Designing a minibinder against a Methanosphaera flavodoxin-like protein

The target is a flavodoxin-like domain-containing protein from Methanosphaera.

Target sequence: MNDIVIYYSRTGKTKLVAKTIAKEIAADTQEIKDLTNRSGLRGFVKGVIDIKFNANTEISPERVDLKDYDTIYIGSPVWGARIAPAIMQLVNNCDFEGKNIITFVTMSGSGSDNALSELNNQIKTKKGNITNSFAIITKNTDIPKLTKKALNDLEN

Starting binder sequence: GDEEYERLLREIAAADEEEQERIAERYVGRADEAKRALARILRRTRDRAQRTLIVALIALYAVMKDDGADRELARLKRDYPDEFREFERQ

Predicted structure:
Amino acid sequence: MNDIVIYYSRTGKTKLVAKTIAKEIAADTQEIKDLTNRSGLRGFVKGVIDIKFNANTEISPERVDLKDYDTIYIGSPVWGARIAPAIMQLVNNCDFEGKNIITFVTMSGSGSDNALSELNNQIKTKKGNITNSFAIITKNTDIPKLTKKALNDLEN
Amino acid sequence: GDEEYERLLREIAAADEEEQERIAERYVGRADEAKRALARILRRTRDRAQRTLIVALIALYAVMKDDGADRELARLKRDYPDEFREFERQ
Repeated sequence: MNDIVIYYSRTGKTKLVAKTIAKEIAADTQEIKDLTNRSGLRGFVKGVIDIKFNANTEISPERVDLKDYDTIYIGSPVWGARIAPAIMQLVNNCDFEGKNIITFVTMSGSGSDNALSELNNQIKTKKGNITNSFAIITKNTDIPKLTKKALNDLEN
Repeated sequence: GDEEYERLLREIAAADEEEQERIAERYVGRADEAKRALARILRRTRDRAQRTLIVALIALYAVMKDDGADRELARLKRDYPDEFREFERQ
């Protein structure tokens, strides 16, 4: 059985979570690049506007071939209580029928259950089976340790 | 008062990208007050980079409201087209 971690990361925090997951469970990784410049406060605000008005964003890769994977981890930072545009775009481009999905988000100090609900609902419309979700607080925390704990909690 | 929001702008200018997001999110629950204060500050601000930052924050707080975000953004584009264009540039 093969697992994959698909993620978008603007500042590297979500990437660290994804790489920790992959190391712990021997999963493949696929980073999704947002081809729109999202750097800086201006990039963040443009991202929130794009989310509000459901604007598409160009991503690379545009799709991920999921044929050989049974469990898919999907991860995003939280921007303005929402999922980053690149991950929503990827989910919209894919079909998750027959796949077990674990979703995760990263946030700096306060989170919103809205982001995970949004992501999970969209994945369900794409026929994915959400089995678990978790959030990692990344400011002033030991991110690998929190990630390992979240993974252990999934198995219990 | 406007003084709180002038301090917000100074804090954002001194912060790295991750901290800027956190600072801006501090005022989401007071979006209407923040927008009005930032608009007053914008009318007396000449510096191009600072004007662009203020316009970006007004846009953020306008979008955080559920009602009328599209009208507020359209007004902002109409009233400050150069700052909005710079804000949207990649």

All structures and binding outcomes described here are computed predictions, not measurements.

Is there any binding penalty from asparagine in place of the binder's Glu18, together with valine in place of Leu57? Yes, a large one is predicted, and the starting design remains the running best. Glu18, on helix 2, forms a salt bridge with target Lys13, while Leu57, on helix 4, only grazes target Leu41. The variant cannot be placed reliably on the target, and neither replacement can be blamed alone.

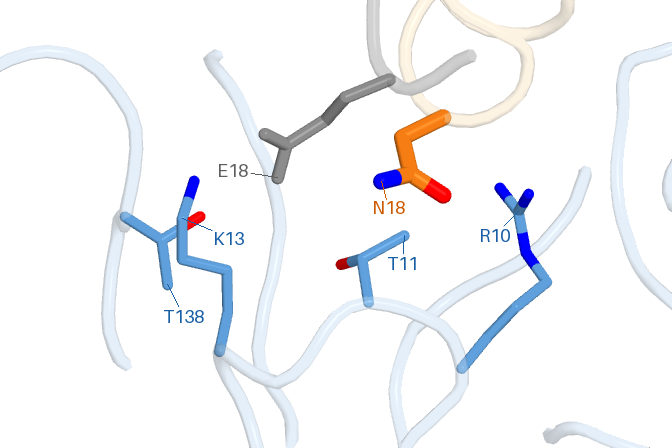
Asparagine (orange) in place of Glu18 (gray), overlaid on the earlier complex, with target Arg10, Thr11, Lys13 and Thr138 in blue. Each close-up shows one of several predicted models, with close polar atoms joined by dashes; the description keeps to bonds found in a majority of the models.

What does aspartate in place of the binder's Glu17 do to binding? It leaves predicted binding about the same and is not kept. The shorter side chain on helix 2 retains the hydrogen bond to the backbone of target Gly40 but loses the salt bridge with target Arg10, suggesting that this bridge is dispensable here.

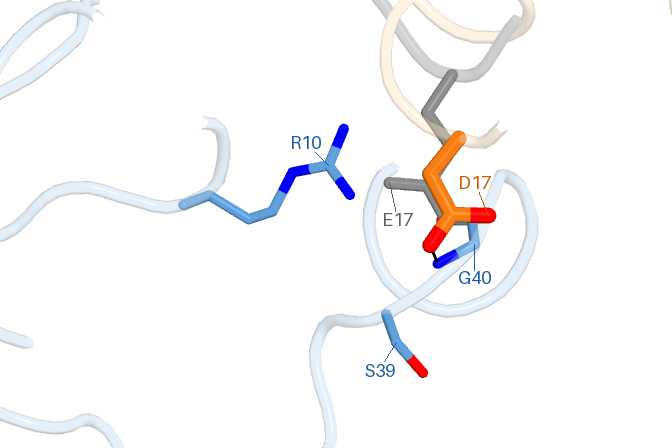
Aspartate in place of Glu17, with target Arg10, Ser39 and Gly40.

Is valine in place of the binder's Thr52 tolerated without loss of affinity? Yes, predicted affinity is essentially unchanged, and the starting design stays. Both of these similarly shaped residues rest against target Arg42 from helix 4, so the threonine hydroxyl seems to add little.

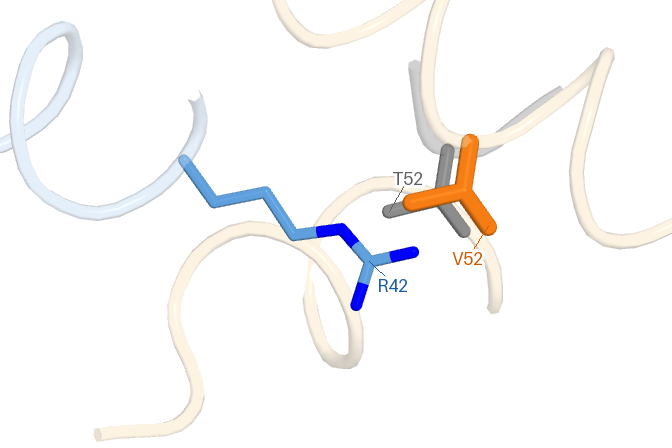
Valine in place of Thr52, with target Arg42.

Does the binder pay a penalty for methionine in place of Val63 and tyrosine in place of Gln90? Yes, a heavy one in the prediction, so both are dropped. Val63, on helix 4, sits against target Val48, Ile49 and Lys52, and the terminal Gln90 meets target Asn37. With the two larger residues, no dependable binding arrangement emerges. Crowding is possible, but its source is not isolated.

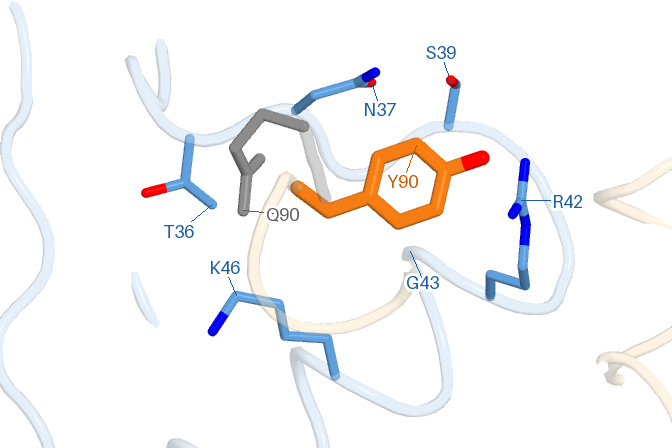
Tyrosine in place of Gln90, overlaid on the earlier complex near target Asn37, Arg42 and Lys46.

How does methionine in place of the binder's Leu60 affect binding? It impairs predicted binding, and leucine stays. From helix 4, Leu60 covers target Val45 and Val48, whereas the methionine variant's position on the target is uncertain. Both residues are hydrophobic, so this patch may prefer a less flexible shape.

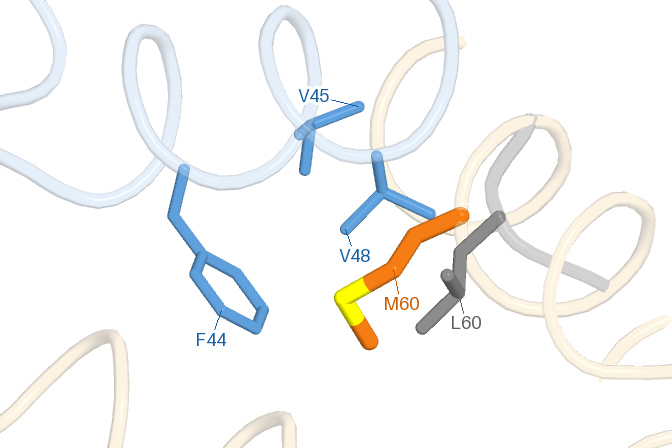
Methionine in place of Leu60, with target Phe44, Val45 and Val48.

Can the binder take aspartate in place of Glu18 and threonine in place of Ala56 without losing affinity? Yes, predicted affinity even improves, making this the running best. On helix 4, Ala56 scarcely reaches target Arg42 and Val45, but Thr56 nestles against both and against Leu41. Asp18 gives up the salt bridge to target Lys13 and only brushes Thr11. Elsewhere, the backbone of binder Glu88 gains a hydrogen bond to target Lys46. Fuller packing is a plausible cause, though the replacements are not tested separately.

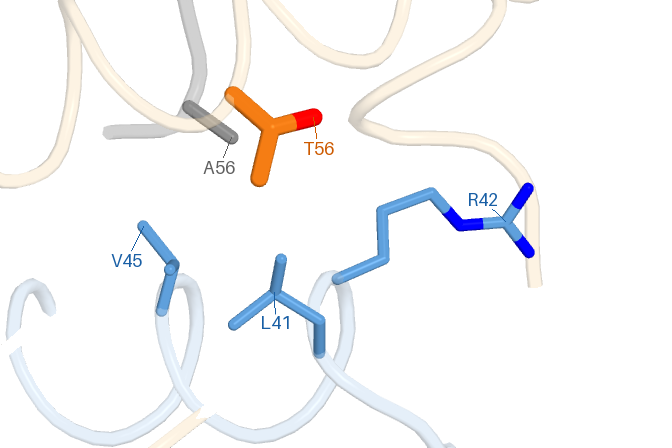
Threonine in place of Ala56, with target Leu41, Arg42 and Val45.

Any binding penalty from tryptophan in place of the binder's Val63 and phenylalanine in place of Ala69? Yes, the predicted penalty is large, and neither is kept. Val63 lies against target Ile49, and Ala69, on helix 5, lightly touches target Lys52 and Phe53. The variant yields no trustworthy complex, perhaps because the end of this target helix leaves too little room for two added aromatic groups.

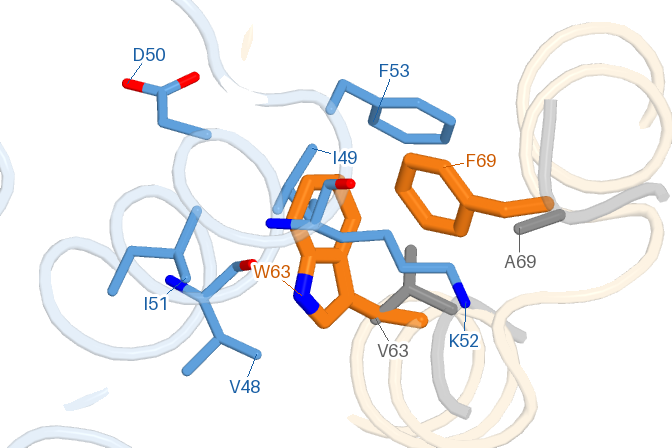
Tryptophan in place of Val63 and phenylalanine in place of Ala69, overlaid on the earlier complex with target Val48 through Phe53.

What happens to binding with valine in place of the binder's Ile12 and aspartate in place of Lys65? It is predicted to weaken, so the running best stands. Position 12, on helix 1, skims target Leu41 either way. The loop residue Lys65 has a backbone hydrogen bond to target Lys52, while Asp65 makes no lasting contact. The loop may shift, although an effect of Val12 cannot be excluded.

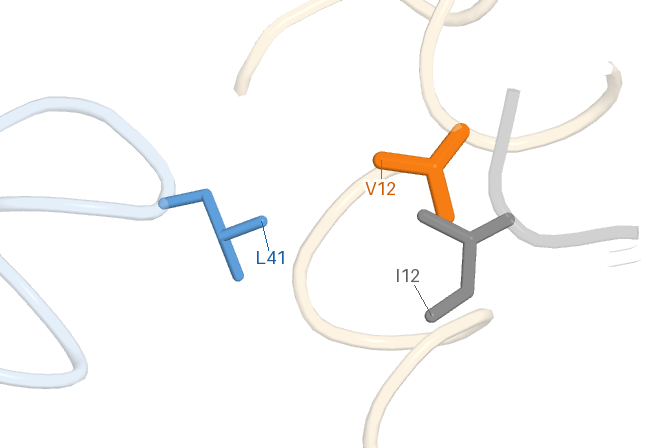
Valine in place of Ile12, with target Leu41.

Is alanine in place of the binder's Leu73 tolerated? No, predicted affinity falls sharply, and leucine is retained. Leu73 reaches from helix 5 to target Ile49 and Phe53, and without it the binder finds no convincing placement. A methyl group is probably too small to cover this hydrophobic pair.

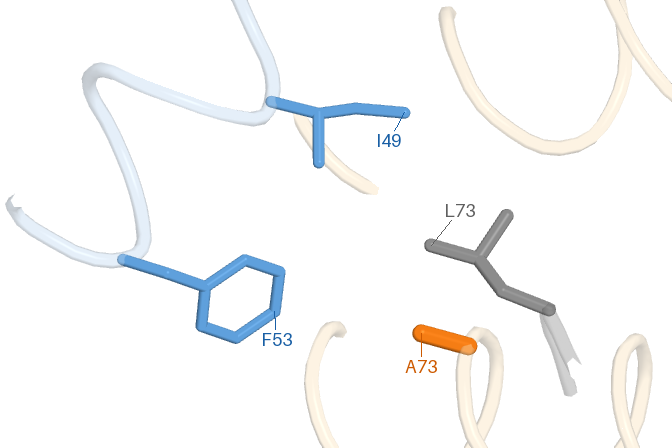
Alanine in place of Leu73, with target Ile49 and Phe53.

Is there a cost to aspartate in place of the binder's Arg22? None; it brings a predicted gain and joins the running best. Arg22, on helix 2, has no stable target contact at this stage, whereas Asp22 hydrogen bonds to target Ser108. Removing a positive charge near target Lys139 may help as well.

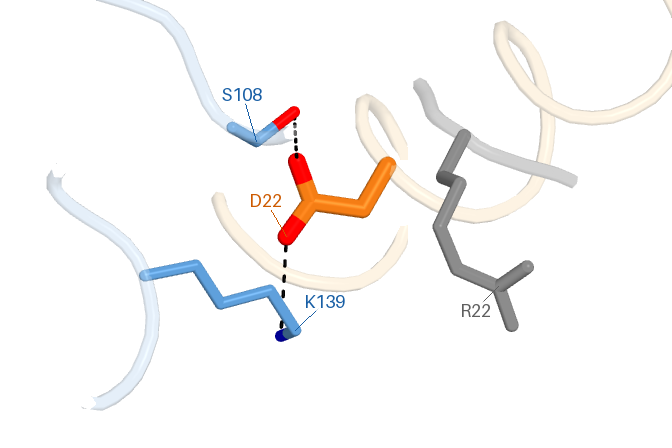
Aspartate in place of Arg22, with target Ser108 and Lys139.

What do phenylalanine in place of the binder's Leu60 and alanine in place of Asp70 do to binding? They enhance predicted binding, and both are carried forward. Position 60 still meets target Phe44, Val45 and Val48, and position 70, on helix 5, still meets target Phe53. Binder Glu17 regains its links to target Arg10 and Gly40, while binder Glu86 loses its salt bridge to Arg42. A rigid ring and an uncharged methyl group may suit these nonpolar surfaces better, but the credit belongs to the pair.

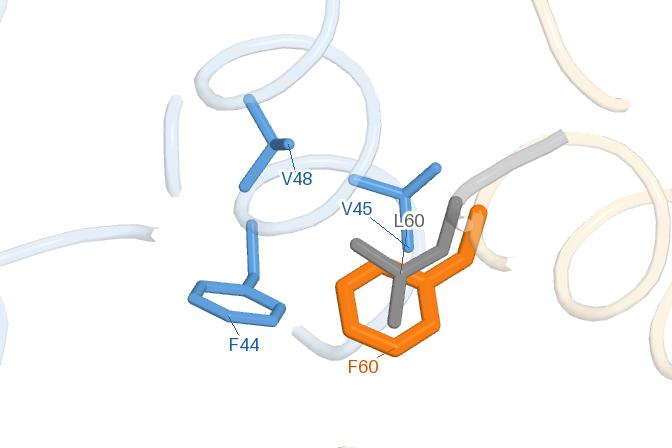
Phenylalanine in place of Leu60, with target Phe44, Val45 and Val48.

Does affinity hold with alanine in place of the binder's Glu17 and tryptophan in place of Phe60? No, the predicted loss is large, and both are discarded. Glu17 engages target Arg10, Thr11 and Gly40, and Phe60 covers target Phe44, Val45 and Val48. The variant's contacts are too uncertain to read. Alanine cannot form a salt bridge and tryptophan may overfill the patch, so either or both could be responsible.

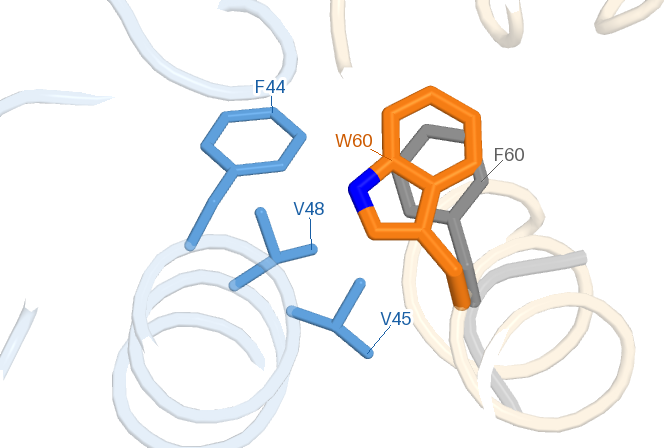
Tryptophan in place of Phe60, overlaid on the earlier complex with target Phe44, Val45 and Val48.

Any penalty from asparagine in place of the binder's Asp22? None is predicted, and no bonus either, so aspartate stays. Asp22 by now has a salt bridge to target Lys139 as well as its hydrogen bond to Ser108. Asn22 keeps only the hydrogen bond, which suggests that a short polar group matters more here than a negative charge.

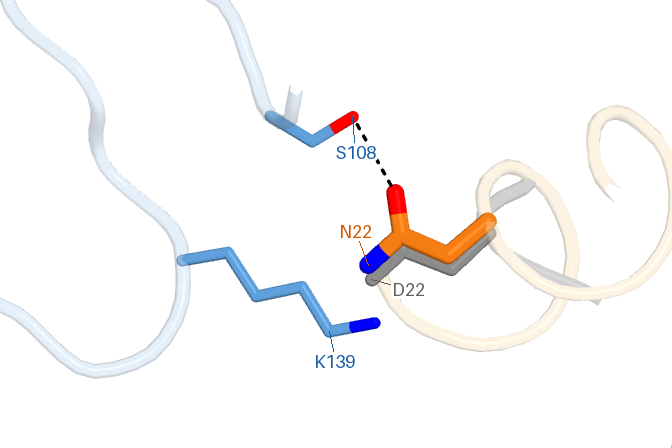
Asparagine in place of Asp22, with target Ser108 and Lys139.

How does binding respond to glutamine in place of the binder's Glu21? It is predicted to strengthen, giving a new running best. This helix 2 position stays against target Phe44, while its salt bridge to target Arg10 becomes a hydrogen bond. A neutral amide may be easier to bury beside the aromatic ring while still giving the arginine a partner.

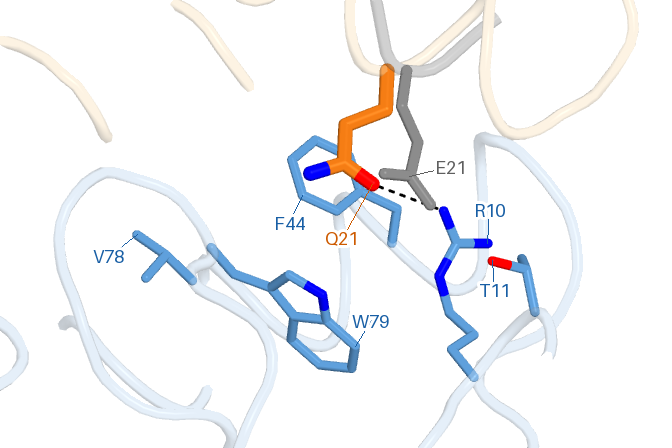
Glutamine in place of Glu21, with target Arg10, Thr11, Phe44, Val78 and Trp79.

Is leucine in place of the binder's Asp18 tolerated without loss of affinity? No, predicted affinity drops, and aspartate remains. In the running best, Asp18 now hydrogen bonds to target Thr11 and forms a salt bridge with Lys13. Leucine still touches Thr11 but can make neither polar interaction, which probably explains the loss.

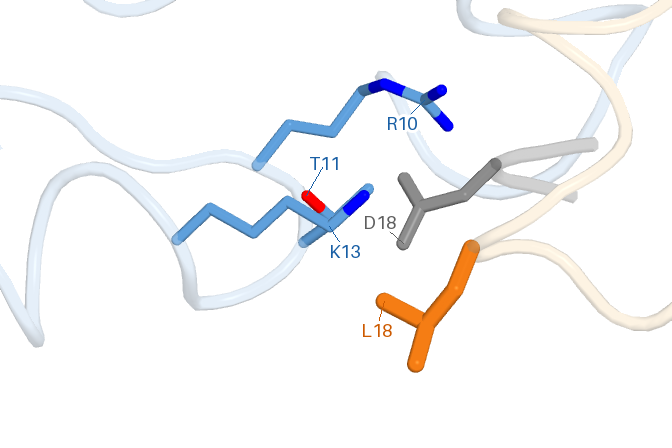
Leucine in place of Asp18, with target Arg10, Thr11 and Lys13.

Do serine in place of the binder's Tyr27 and proline in place of Arg43 carry a penalty? No, they bring a predicted bonus and enter the running best. Neither position 27, on helix 2, nor position 43, in a loop, holds a contact with the target before or after. Elsewhere, binder Glu86 recovers its salt bridge to target Arg42, while binder Phe87 and Arg89 lose backbone hydrogen bonds to that residue. The contacts do not clearly explain the gain.

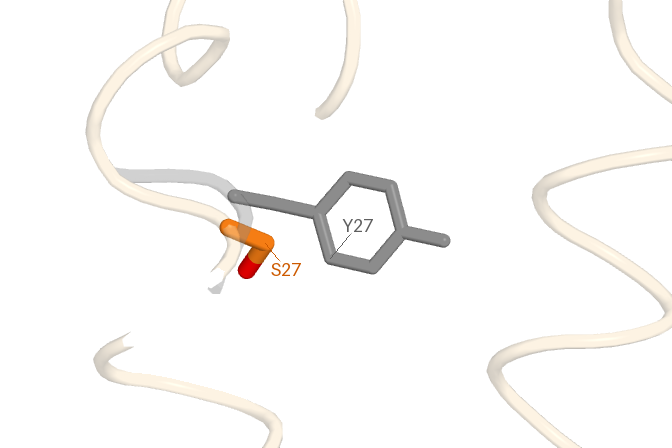
Serine in place of Tyr27, with no target residue near enough to draw.

What is the effect of tryptophan in place of the binder's Glu25 and glycine in place of Asp66? Predicted binding is greatly impaired, and neither is kept. Glu25, on helix 2, leans on target Phe44 and hydrogen bonds to the backbone of Gly80, whereas Trp25 merely rests on Gly80. In the loop, Gly66 loses the backbone hydrogen bond that Asp66 makes to target Lys52. Lost polar contacts and a looser loop could both contribute.

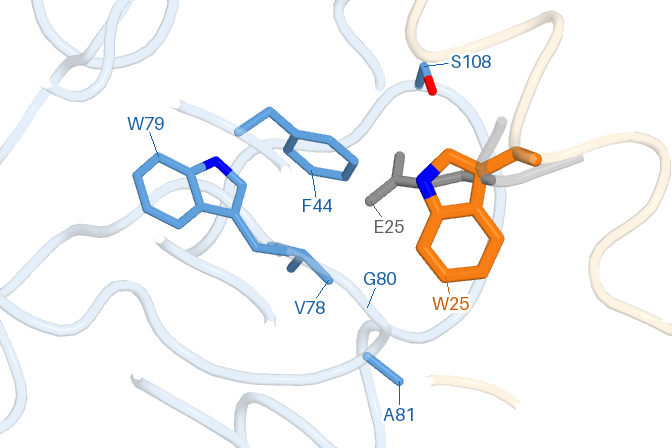
Tryptophan in place of Glu25, with target Phe44, Trp79, Gly80 and Ser108.

Can the binder accept alanine in place of Gln21 and valine in place of Phe87 without losing affinity? No, predicted affinity falls steeply, and the running best is unchanged. Ala21 still meets target Phe44 but loses the hydrogen bond to Arg10. Phe87, on helix 6, lies across target Arg42, Val45, Lys46 and Ile49, all of which Val87 hardly reaches. Both smaller residues probably leave gaps, though their separate costs are unknown.

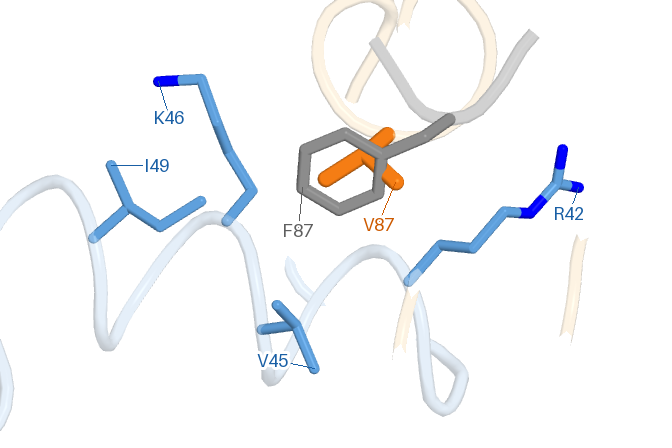
Valine in place of Phe87, with target Arg42, Val45, Lys46 and Ile49.

Which design is best overall? It comes from the step that adds Ser27 and Pro43, and it also carries Asp18, Gln21, Asp22, Thr56, Phe60 and Ala70. It is predicted to bind far better than the start, with a confidently modelled interface.

Final binder sequence: GDEEYERLLREIAAADEDEQQDIAERSVGRADEAKRALARILPRTRDRAQRTLIVTLIAFYAVMKDDGAARELARLKRDYPDEFREFERQ

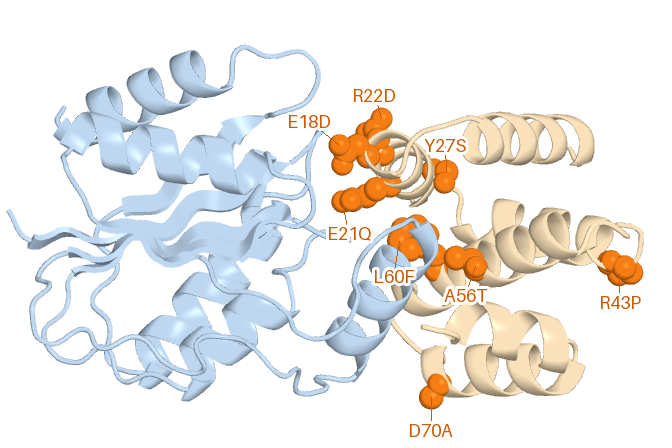
The final complex, with the target pale blue, the binder pale orange and side chains that differ from the start as orange spheres.

What does this target want from a binder? The predictions favor well-fitted, mostly hydrophobic cover along the target's helical stretch from Leu41 to Phe53. The binder supplies it with compact Thr56, Val63 and Ala70, aromatic Phe60 and Phe87, and aliphatic Leu73. The evidence is most direct for Leu73, since most other replacements here come in pairs.

On binder helix 2, the predictions favor polar side chains: an acid at 17 beside target Gly40, aspartate at 18 for target Thr11 and Lys13, glutamine at 21 between target Arg10 and Phe44, and aspartate or asparagine at 22 for target Ser108. Hydrogen bonds from binder Glu25 to target Gly80, and from the loop at 65 and 66 to target Lys52, also appear worth preserving.

In the binder, the predictions disfavor leucine at 18, arginine at 22, methionine at 60 and alanine at 73. Less certainly, the paired replacements argue against tryptophan at 25 or 60, bulky residues at 63 and 69, and shrinking 21 and 87.